# A minibinder on the strand and helix face of BolA

The surface covered by this binder combines an exposed β-strand, a neighbouring helix rich in arginine, and a smaller helical patch to one side. It belongs to BolA, a DNA-binding transcriptional regulator from Acetobacteraceae, and the sequence used may be a single domain of the protein.

Target sequence: MGKSQMRLNRMKKIVETALAPQEMAIEDESHRHAHHSAVKHAEIGGGETHYRMVIVSQKFMGMNRVQRSRLVHELLREEFTTGLHALALTLKTPEEYESLPKIRP

Starting minibinder, 86 residues: SNPNANVEITVLIAGEEVSMTMKKKKFDEIAAAMKAGEELAYEMKDSNGNPMEIRAIDGYVIISDLETDDPVVFPHPEDIDVEVVN

Backbone model:
């Protein structure tokens, strides 16, 4: 486990402060995008360029998917300018999240 | 270049690899709109027939699964995995 998870911790803090999520998960997916990891770190898992994030927050109420993506964009703008290459999102209200079909392969 | 060429786009959405095809001309329009700070969107289908959208907005590109509303946000079109196909 890399000791330098500064981007993950910054993003977590920003989202927690702005969205007070009922649920949140963040995963570094950089290893699944090897061709996008041209700038190598000295350690395994030092990509910090591709993340997947689940955010469940009541603050998404009344917002469509484009509005939700825009909000998260604005919150994390500095990360996108300093090396975040892609962010995969699941942005739901608690009601929507409870209603999702829980289909597992 | 071939103006009728297609591009194949590959993204990870909710941990799953998803591929879709669109006209290269339309993808280039999305990239140009993003750089100009303009909004432009096109719908397409992934390789399994699921409805997808690509959208330039606020200087970013977003690719979304329209059934789940799960998007992937890219700050530059060069970050998108794209291959030209004929």
């Amino acid at each position: 486990m890399g000791k330098s998870q500064m981007r993950l911790n910054r993003m977590k803090k920003i989202v927690e402060t702005a969205l007070a999520p009922q649920e949140m998960a963040i995963e570094d997916e950089s290893h699944r995008h090897a061709h996008h990891s041209a700038v190598k770190h000295a350690e395994i898992g030092g990509g910090e360029t591709h993340y997947r994030m689940v955010i469940v927050s009541q603050k998404f109420m009344g917002m469509n998917r484009v509005q939700r993506s825009r909000l998260v964009h604005e919150l994390l703008r500095e990360e996108f300018t300093t090396g975040l290459h892609a962010l995969a999102l699941t942005l739901k209200t608690p009601e929507e999240y409870e209603s999702l079909p829980k289909i597992r392969p | 270049s071939n103006p009728n060429a297609n591009v194949e786009i590959t993204v990870l959405i909710a941990g799953e690899e998803v591929s879709m095809t669109m006209k290269k001309k339309k993808f280039d329009e999305i990239a140009a709109a993003m750089k100009a700070g303009e909004e432009l969107a096109y719908e397409m289908k992934d390789s399994n027939g699921n409805p997808m959208e690509i959208r330039a907005i606020d200087g970013y590109v977003i690719i979304s699964d329209l059934e789940t509303d799960d998007p992937v946000v890219f700050p530059h079109p060069e970050d998108i995995d794209v291959e030209v196909v004929n």

All structures and effects on binding here came from a prediction model, not from the bench.

At the start, the binder's sixth strand paired with the target strand through backbone hydrogen bonds, Pro71 to target Leu89 and Val73 to target Leu87. Its fourth and fifth strands faced the helix bearing target Arg65, Arg70 and His73. In each round a script mutated the working design, the best one so far, and the variant was compared with it.

## Round 1: Phe74 to Tyr

Phe74 to Tyr appeared neutral for predicted binding. Either ring lay against target Ala86 from the binder's pairing strand, and the added hydroxyl found no partner. Phe74 stayed.

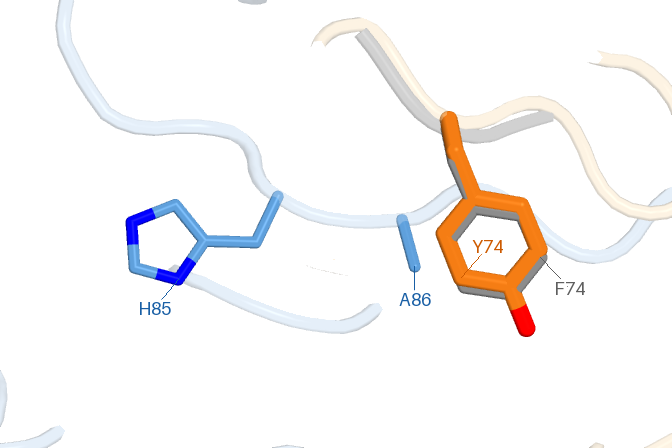
Phe74 to Tyr near target His85 and Ala86, with the old side chain gray, the new one orange and target residues blue. Here and below, any dashes link polar atoms that lie close in one sampled model; a bond that most other predictions lack is treated as absent in the text.

## Round 2: Asp58 to Trp, Glu78 to Asn, Asp79 to Thr

These mutations were predicted to be a large step back from the working design and were dropped. The model could no longer place the binder reliably. Among these loop residues, Asp58 had formed a salt bridge with target Arg70, Asp79 had touched target His85, and Glu78 had no lasting partner. Losing the bridge was a plausible cause, though not an isolated one.

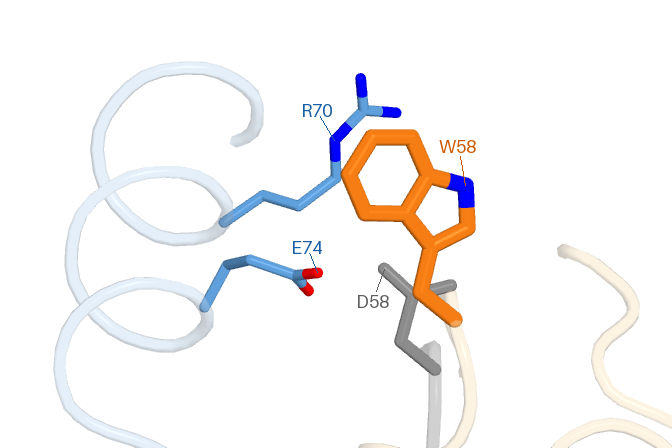
Asp58 to Trp, with target Arg70 and Glu74.

## Round 3: Ala14 to Phe, Glu53 to Met, Asp58 to Glu

The expected effect on affinity was strongly detrimental, and the set was discarded. Again the binder's position became uncertain. Ala14, in a loop, had only grazed target Arg52. Glu at 58 kept its charge, but Met at 53 could not replace the fourth strand's salt bridge to target Arg65, making it a reasonable suspect.

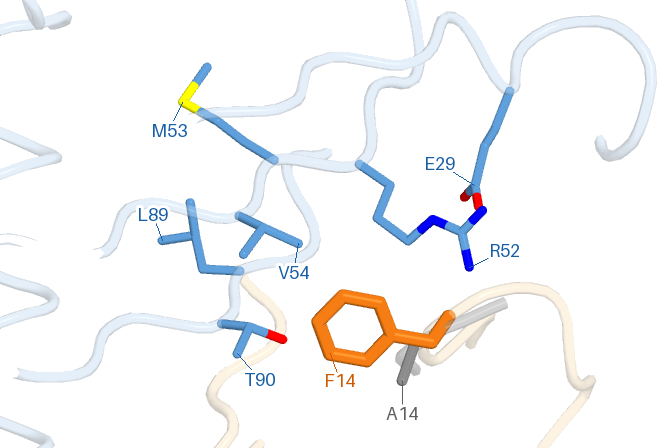
Ala14 to Phe, laid onto the earlier design's pose, near target Glu29, Arg52 and Val54.

## Round 4: Ala14 to Met, Gly15 to Ile, Val73 to Trp

This combination greatly weakened predicted binding and was rejected. Val73 had rested against target Phe80 while bonding to the Leu87 backbone; Trp met target Ala88 instead. The binder shifted, with Val72 replacing Pro71 as the backbone partner of target Leu89, and Gly15 and Leu12 losing their hold on the patch at target Arg32. Perhaps Trp was too bulky for the original strand register, although the loop had changed too.

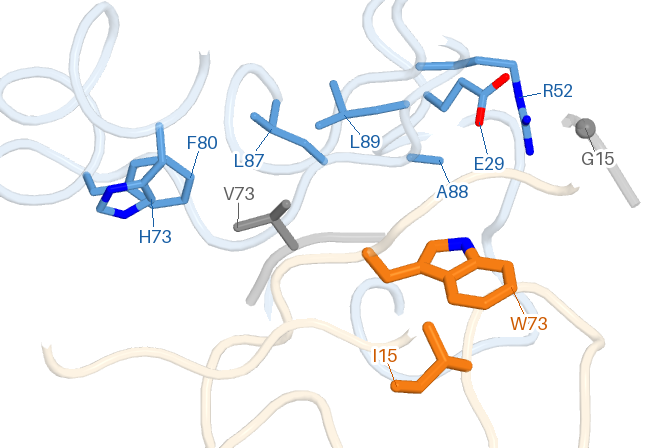
Val73 to Trp and Gly15 to Ile, with target residues including Arg52, Phe80, Leu87 and Ala88.

## Round 5: Glu53 to Ser

For Glu53 to Ser, the model expected binding to fall sharply. Serine is too short and lacks the charge to form a salt bridge with target Arg65, and this mutation alone left the binder without a dependable placement. That suggested the bridge was an anchor, consistent with the Met variant in round 3. Glu53 stayed.

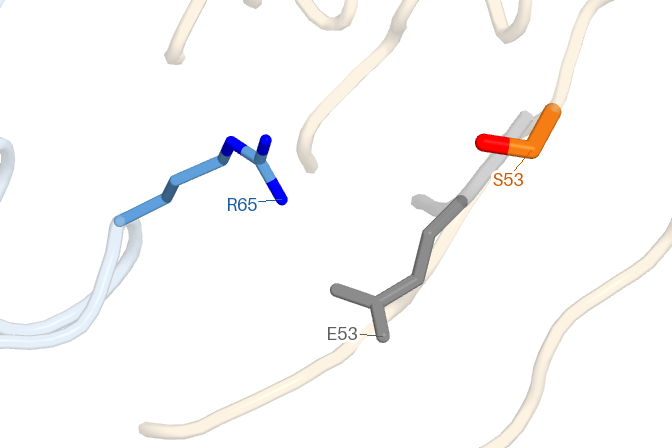
Glu53 to Ser, with target Arg65.

## Round 6: Asp79 to Tyr

Asp79 to Tyr appeared to boost predicted binding and entered the working design. Both side chains reached target His85 from the loop after the pairing strand. A ring may offer histidine a broader surface than a carboxylate does, but the partner was unchanged, so the contacts did not really explain the gain.

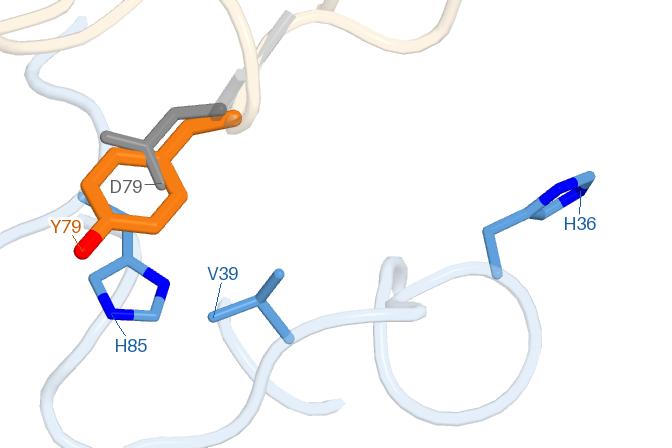
Asp79 to Tyr, with target His36, Val39 and His85.

## Round 7: Asp70 to Asn, Pro71 to Met, Asp81 to His

This variant was a predicted improvement and became the working design. Asn70 kept the hydrogen bond to target Thr90, while His81 gave up the one Asp81 had made to target His36. Met71 preserved the backbone pairing with target Leu89 and reached beyond proline to target Arg65 and Ser69. Binder Ser64 also came against Arg65. Filling the space between target strand and helix was an attractive explanation, but Met71 was not tested alone.

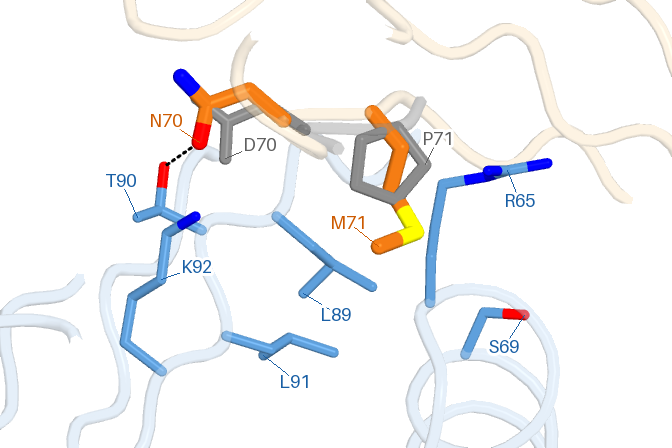
Pro71 to Met and Asp70 to Asn, with target residues including Arg65, Ser69, Leu89 and Thr90.

## Round 8: Ile57 to Val, Leu66 to Gly, Val72 to Phe

The modelled effect on affinity was severely detrimental, so none was kept. The shorter Val57 scarcely reached target Arg70, Gly66 lost a faint contact with target Arg65, and Phe72 met target Ala88 as valine had. Hydrogen bonds from Ser64 to target Arg65 and Thr68 to target Lys92 disappeared, despite a new salt bridge from Asp69 to Lys92. A flexible glycine between Ser64 and Thr68 may have loosened that loop.

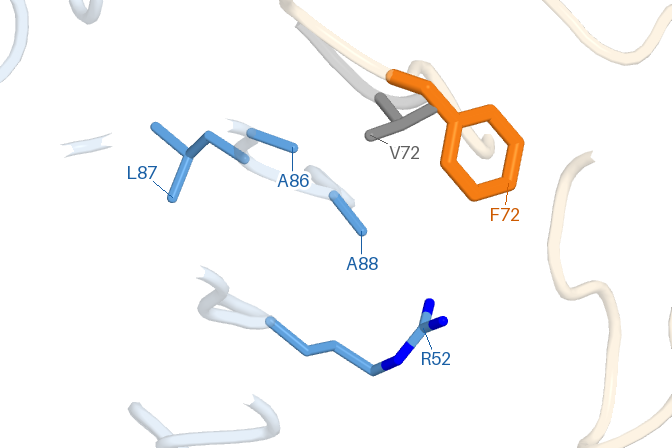
Val72 to Phe, with target Arg52, Ala86, Leu87 and Ala88.

## Round 9: Ala14 to Glu

Ala14 to Glu left predicted binding much as it was. Like alanine, glutamate only brushed target Arg52 and Thr90, forming no salt bridge despite the nearby positive charge. Binder Tyr60 lost its packing against target Arg70. Ala14 was retained.

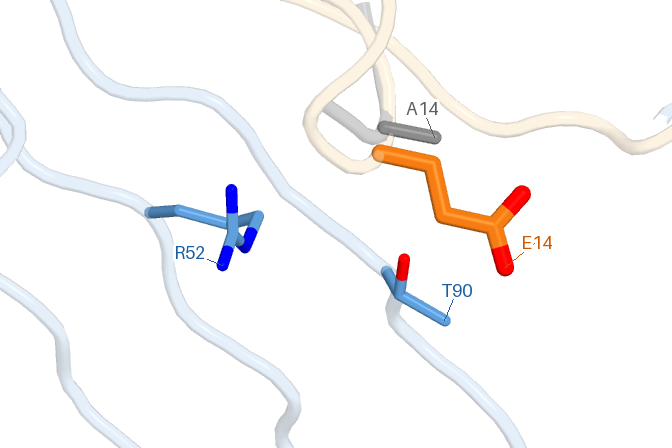
Ala14 to Glu, with target Arg52 and Thr90.

## Round 10: Val61 to Thr, Ile62 to Thr, Val73 to Ile

The model expected binding to hold, and the working design stood. In the fifth strand, position 61 stayed clear of the target and position 62 just skimmed target Ser69. Ile73 kept valine's backbone bond and Phe80 contact while adding target Ser69, His73 and Leu89. A modestly larger aliphatic residue seemed to fit, though the extra contacts brought this set no net gain.

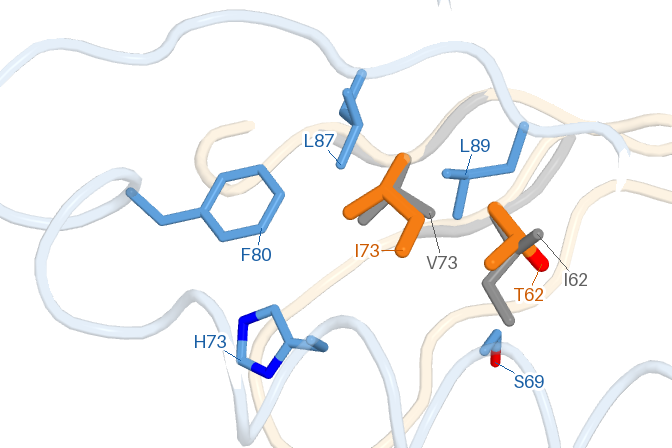
Val73 to Ile and Ile62 to Thr, with target Ser69, His73, Phe80, Leu87 and Leu89.

## Round 11: Arg55 to Glu, Phe74 to Tyr, Tyr79 to Ala

Together these appeared neutral in the prediction and were not adopted. Glu55 removed a positive charge near target Arg65, but formed no bridge and largely withdrew from target Val66. Tyr74 still met target Ala86, and even Ala79 reached target His85. Ile57 and Tyr60 lost contact with target Arg70, so gains and losses may have cancelled.

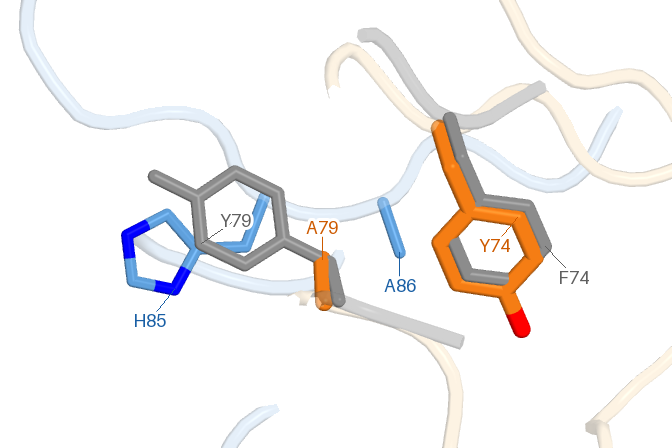
Phe74 to Tyr and Tyr79 to Ala, with target His85 and Ala86.

## Round 12: Arg55 to Met, Met71 to Phe, Tyr79 to Asn

The prediction showed no real change from the working design, which was kept. Met55 preserved the contact with target Val66 without arginine's charge. Phe71 retained methionine's partners and added target Leu91, suggesting room for a ring there. Asn79 stayed against target His85 and hydrogen-bonded to its backbone.

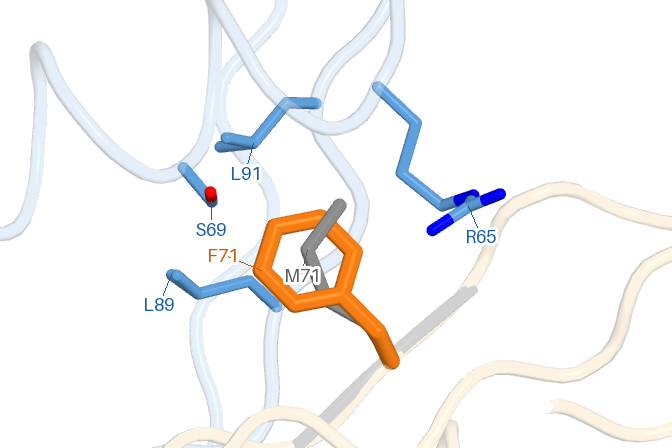
Met71 to Phe, with target Arg65, Ser69, Leu89 and Leu91.

## Round 13: Leu12 to Lys, Leu66 to Ala, Tyr79 to Val

No effect on affinity was expected, and the set was left behind. Leu12, in the first strand, had lain against target Arg32 and His33. Lysine instead put a like charge beside Arg32, and Gly15 lost its bond to that residue. Ala66 still grazed target Arg65, and Val79 still met target His85. The Arg32 patch therefore seemed to contribute little.

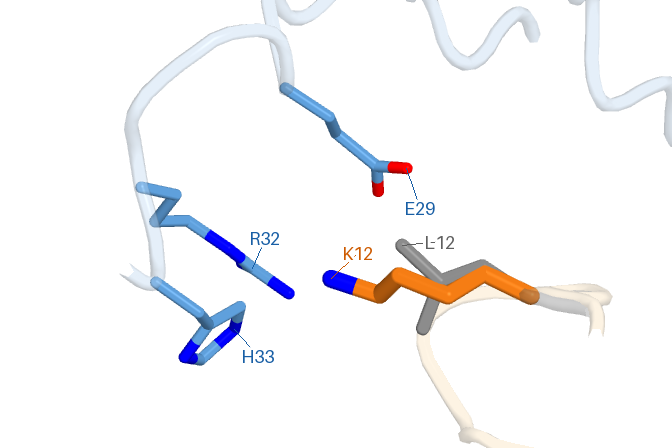
Leu12 to Lys, with target Glu29, Arg32 and His33.

## Round 14: Leu12 to His, Gly15 to Ala, Val73 to Ile

These mutations left modelled binding about the same and were not carried forward. His12 touched only target His33, and Ala15 traded the backbone bond to target Arg32 for contact with target Arg52. Ile73 repeated its broader packing between target strand and helix, again without an overall benefit.

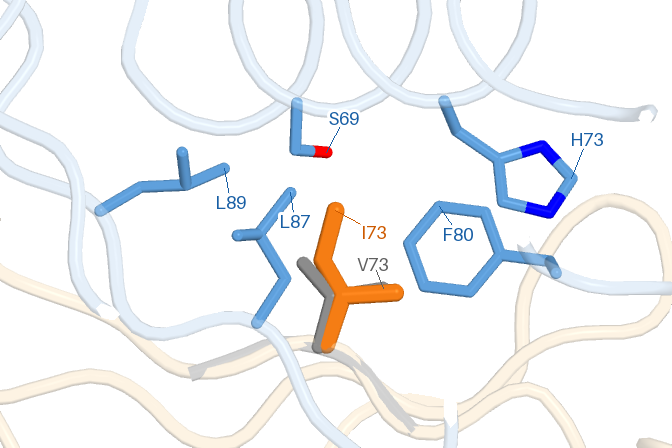
Val73 to Ile, with target Ser69, His73, Phe80, Leu87 and Leu89.

## Round 15: Ala14 to Asp

For Ala14 to Asp, the model expected binding to hold steady, so alanine remained. Aspartate made the salt bridge to target Arg52 that glutamate had not, while binder Tyr60 moved from target Arg70 to Phe80. A bridge at the rim may repay little more than the cost of shedding water.

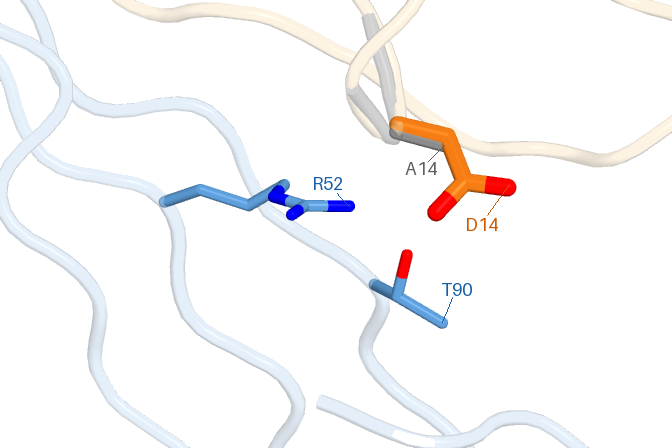
Ala14 to Asp, with target Arg52 and Thr90.

## Round 16: Gly15 to Trp

Gly15 to Trp appeared to make no difference to predicted binding and was not kept. The indole settled against target Arg52 and Val54, replacing the backbone bond to target Arg32. Evidently this loop could take bulk, which pointed further toward Trp73 as the trouble in round 4.

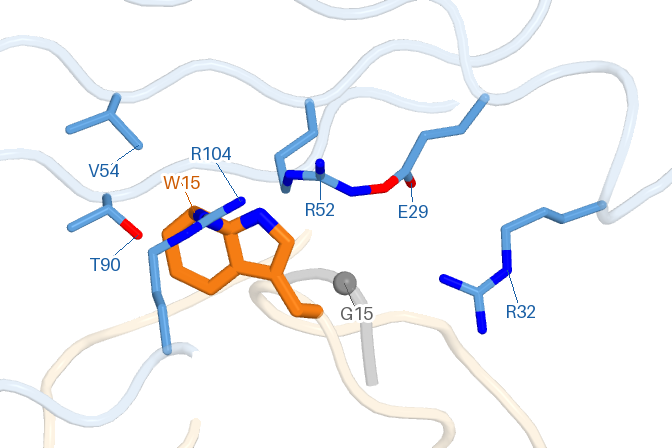
Gly15 to Trp, with target residues including Arg32, Arg52 and Val54.

## Round 17: Met71 to Leu

Met71 to Leu was predicted to be level with the working design, so methionine stayed. Leucine made the same contacts with target Arg65, Ser69 and Leu89, including the backbone bond. The site seemed to suit hydrophobic bulk generally, with no need for sulfur.

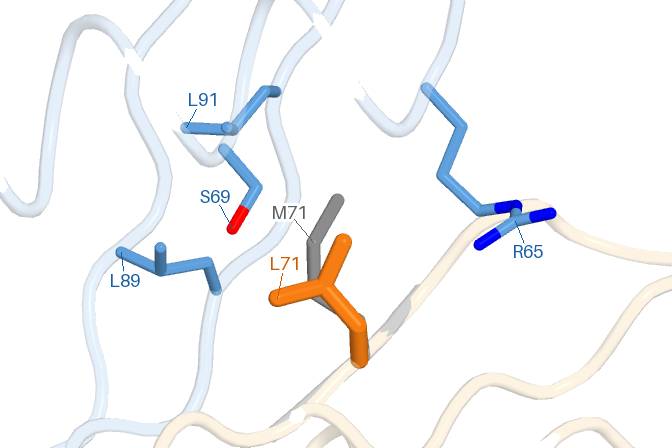
Met71 to Leu, with target Arg65, Ser69, Leu89 and Leu91.

## Round 18: Met44 to Leu, Asn70 to Asp, Tyr79 to Asp

The expected effect on affinity was negligible, and the working design was unchanged. Position 44, in the third strand, lay off the interface. Asp70 still hydrogen-bonded to target Thr90, with less packing, and Asp79 still touched target His85. Restoring both starting residues at no evident cost hinted that Tyr79 mattered less in this background, and that round 7 owed more to Met71 or His81 than to Asn70.

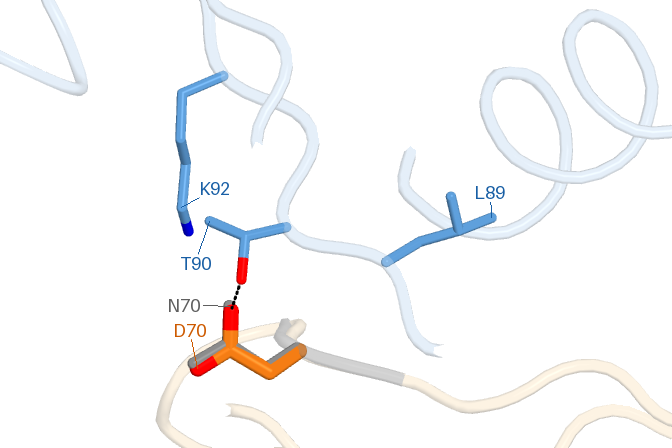
Asn70 to Asp, with target Leu89, Thr90 and Lys92.

## The final design

The best design was that of round 7, carrying Asp70 to Asn, Pro71 to Met, Asp79 to Tyr and Asp81 to His. Its predicted binding was far better than the start's, and its interface was modelled with confidence.

Final sequence: SNPNANVEITVLIAGEEVSMTMKKKKFDEIAAAMKAGEELAYEMKDSNGNPMEIRAIDGYVIISDLETDNMVVFPHPEYIHVEVVN

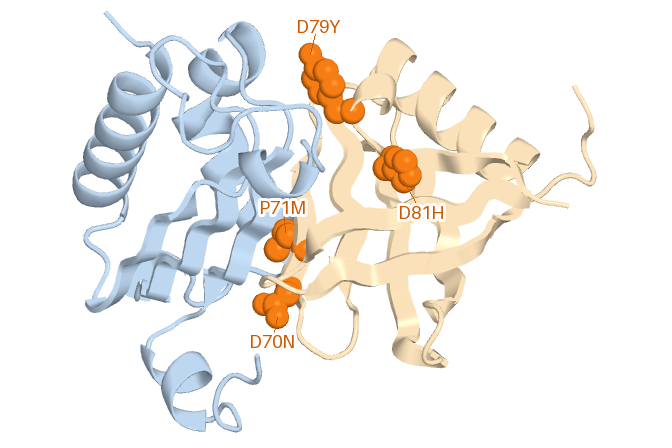
The final complex, with the target pale blue, the binder pale orange and side chains that differ from the start as orange spheres.

## What this target wants from a binder

The predictions favored a binder strand paired with target Leu87 and Leu89, carrying hydrophobic side chains toward the helix: Met, Leu or Phe at binder position 71, and Val or Ile at 73. They also favored an acid at 53 facing target Arg65, the clearest single requirement. Asp58 and Ile57 against target Arg70 looked worth preserving, although both were changed only alongside other mutations.

The edges were more forgiving. Tyr79 helped predicted binding when introduced, but smaller residues later served beside target His85 in combined variants. Binder positions 12, 14, 15 and 55 accepted varied chemistry without gain, and 74 took either Phe or Tyr.

Above all, the predictions argued against removing the charge at 53. Less certainly, they discouraged Trp at 73, replacing Asp58, and combining a shorter residue at 57 with Gly66 and a bulky 72.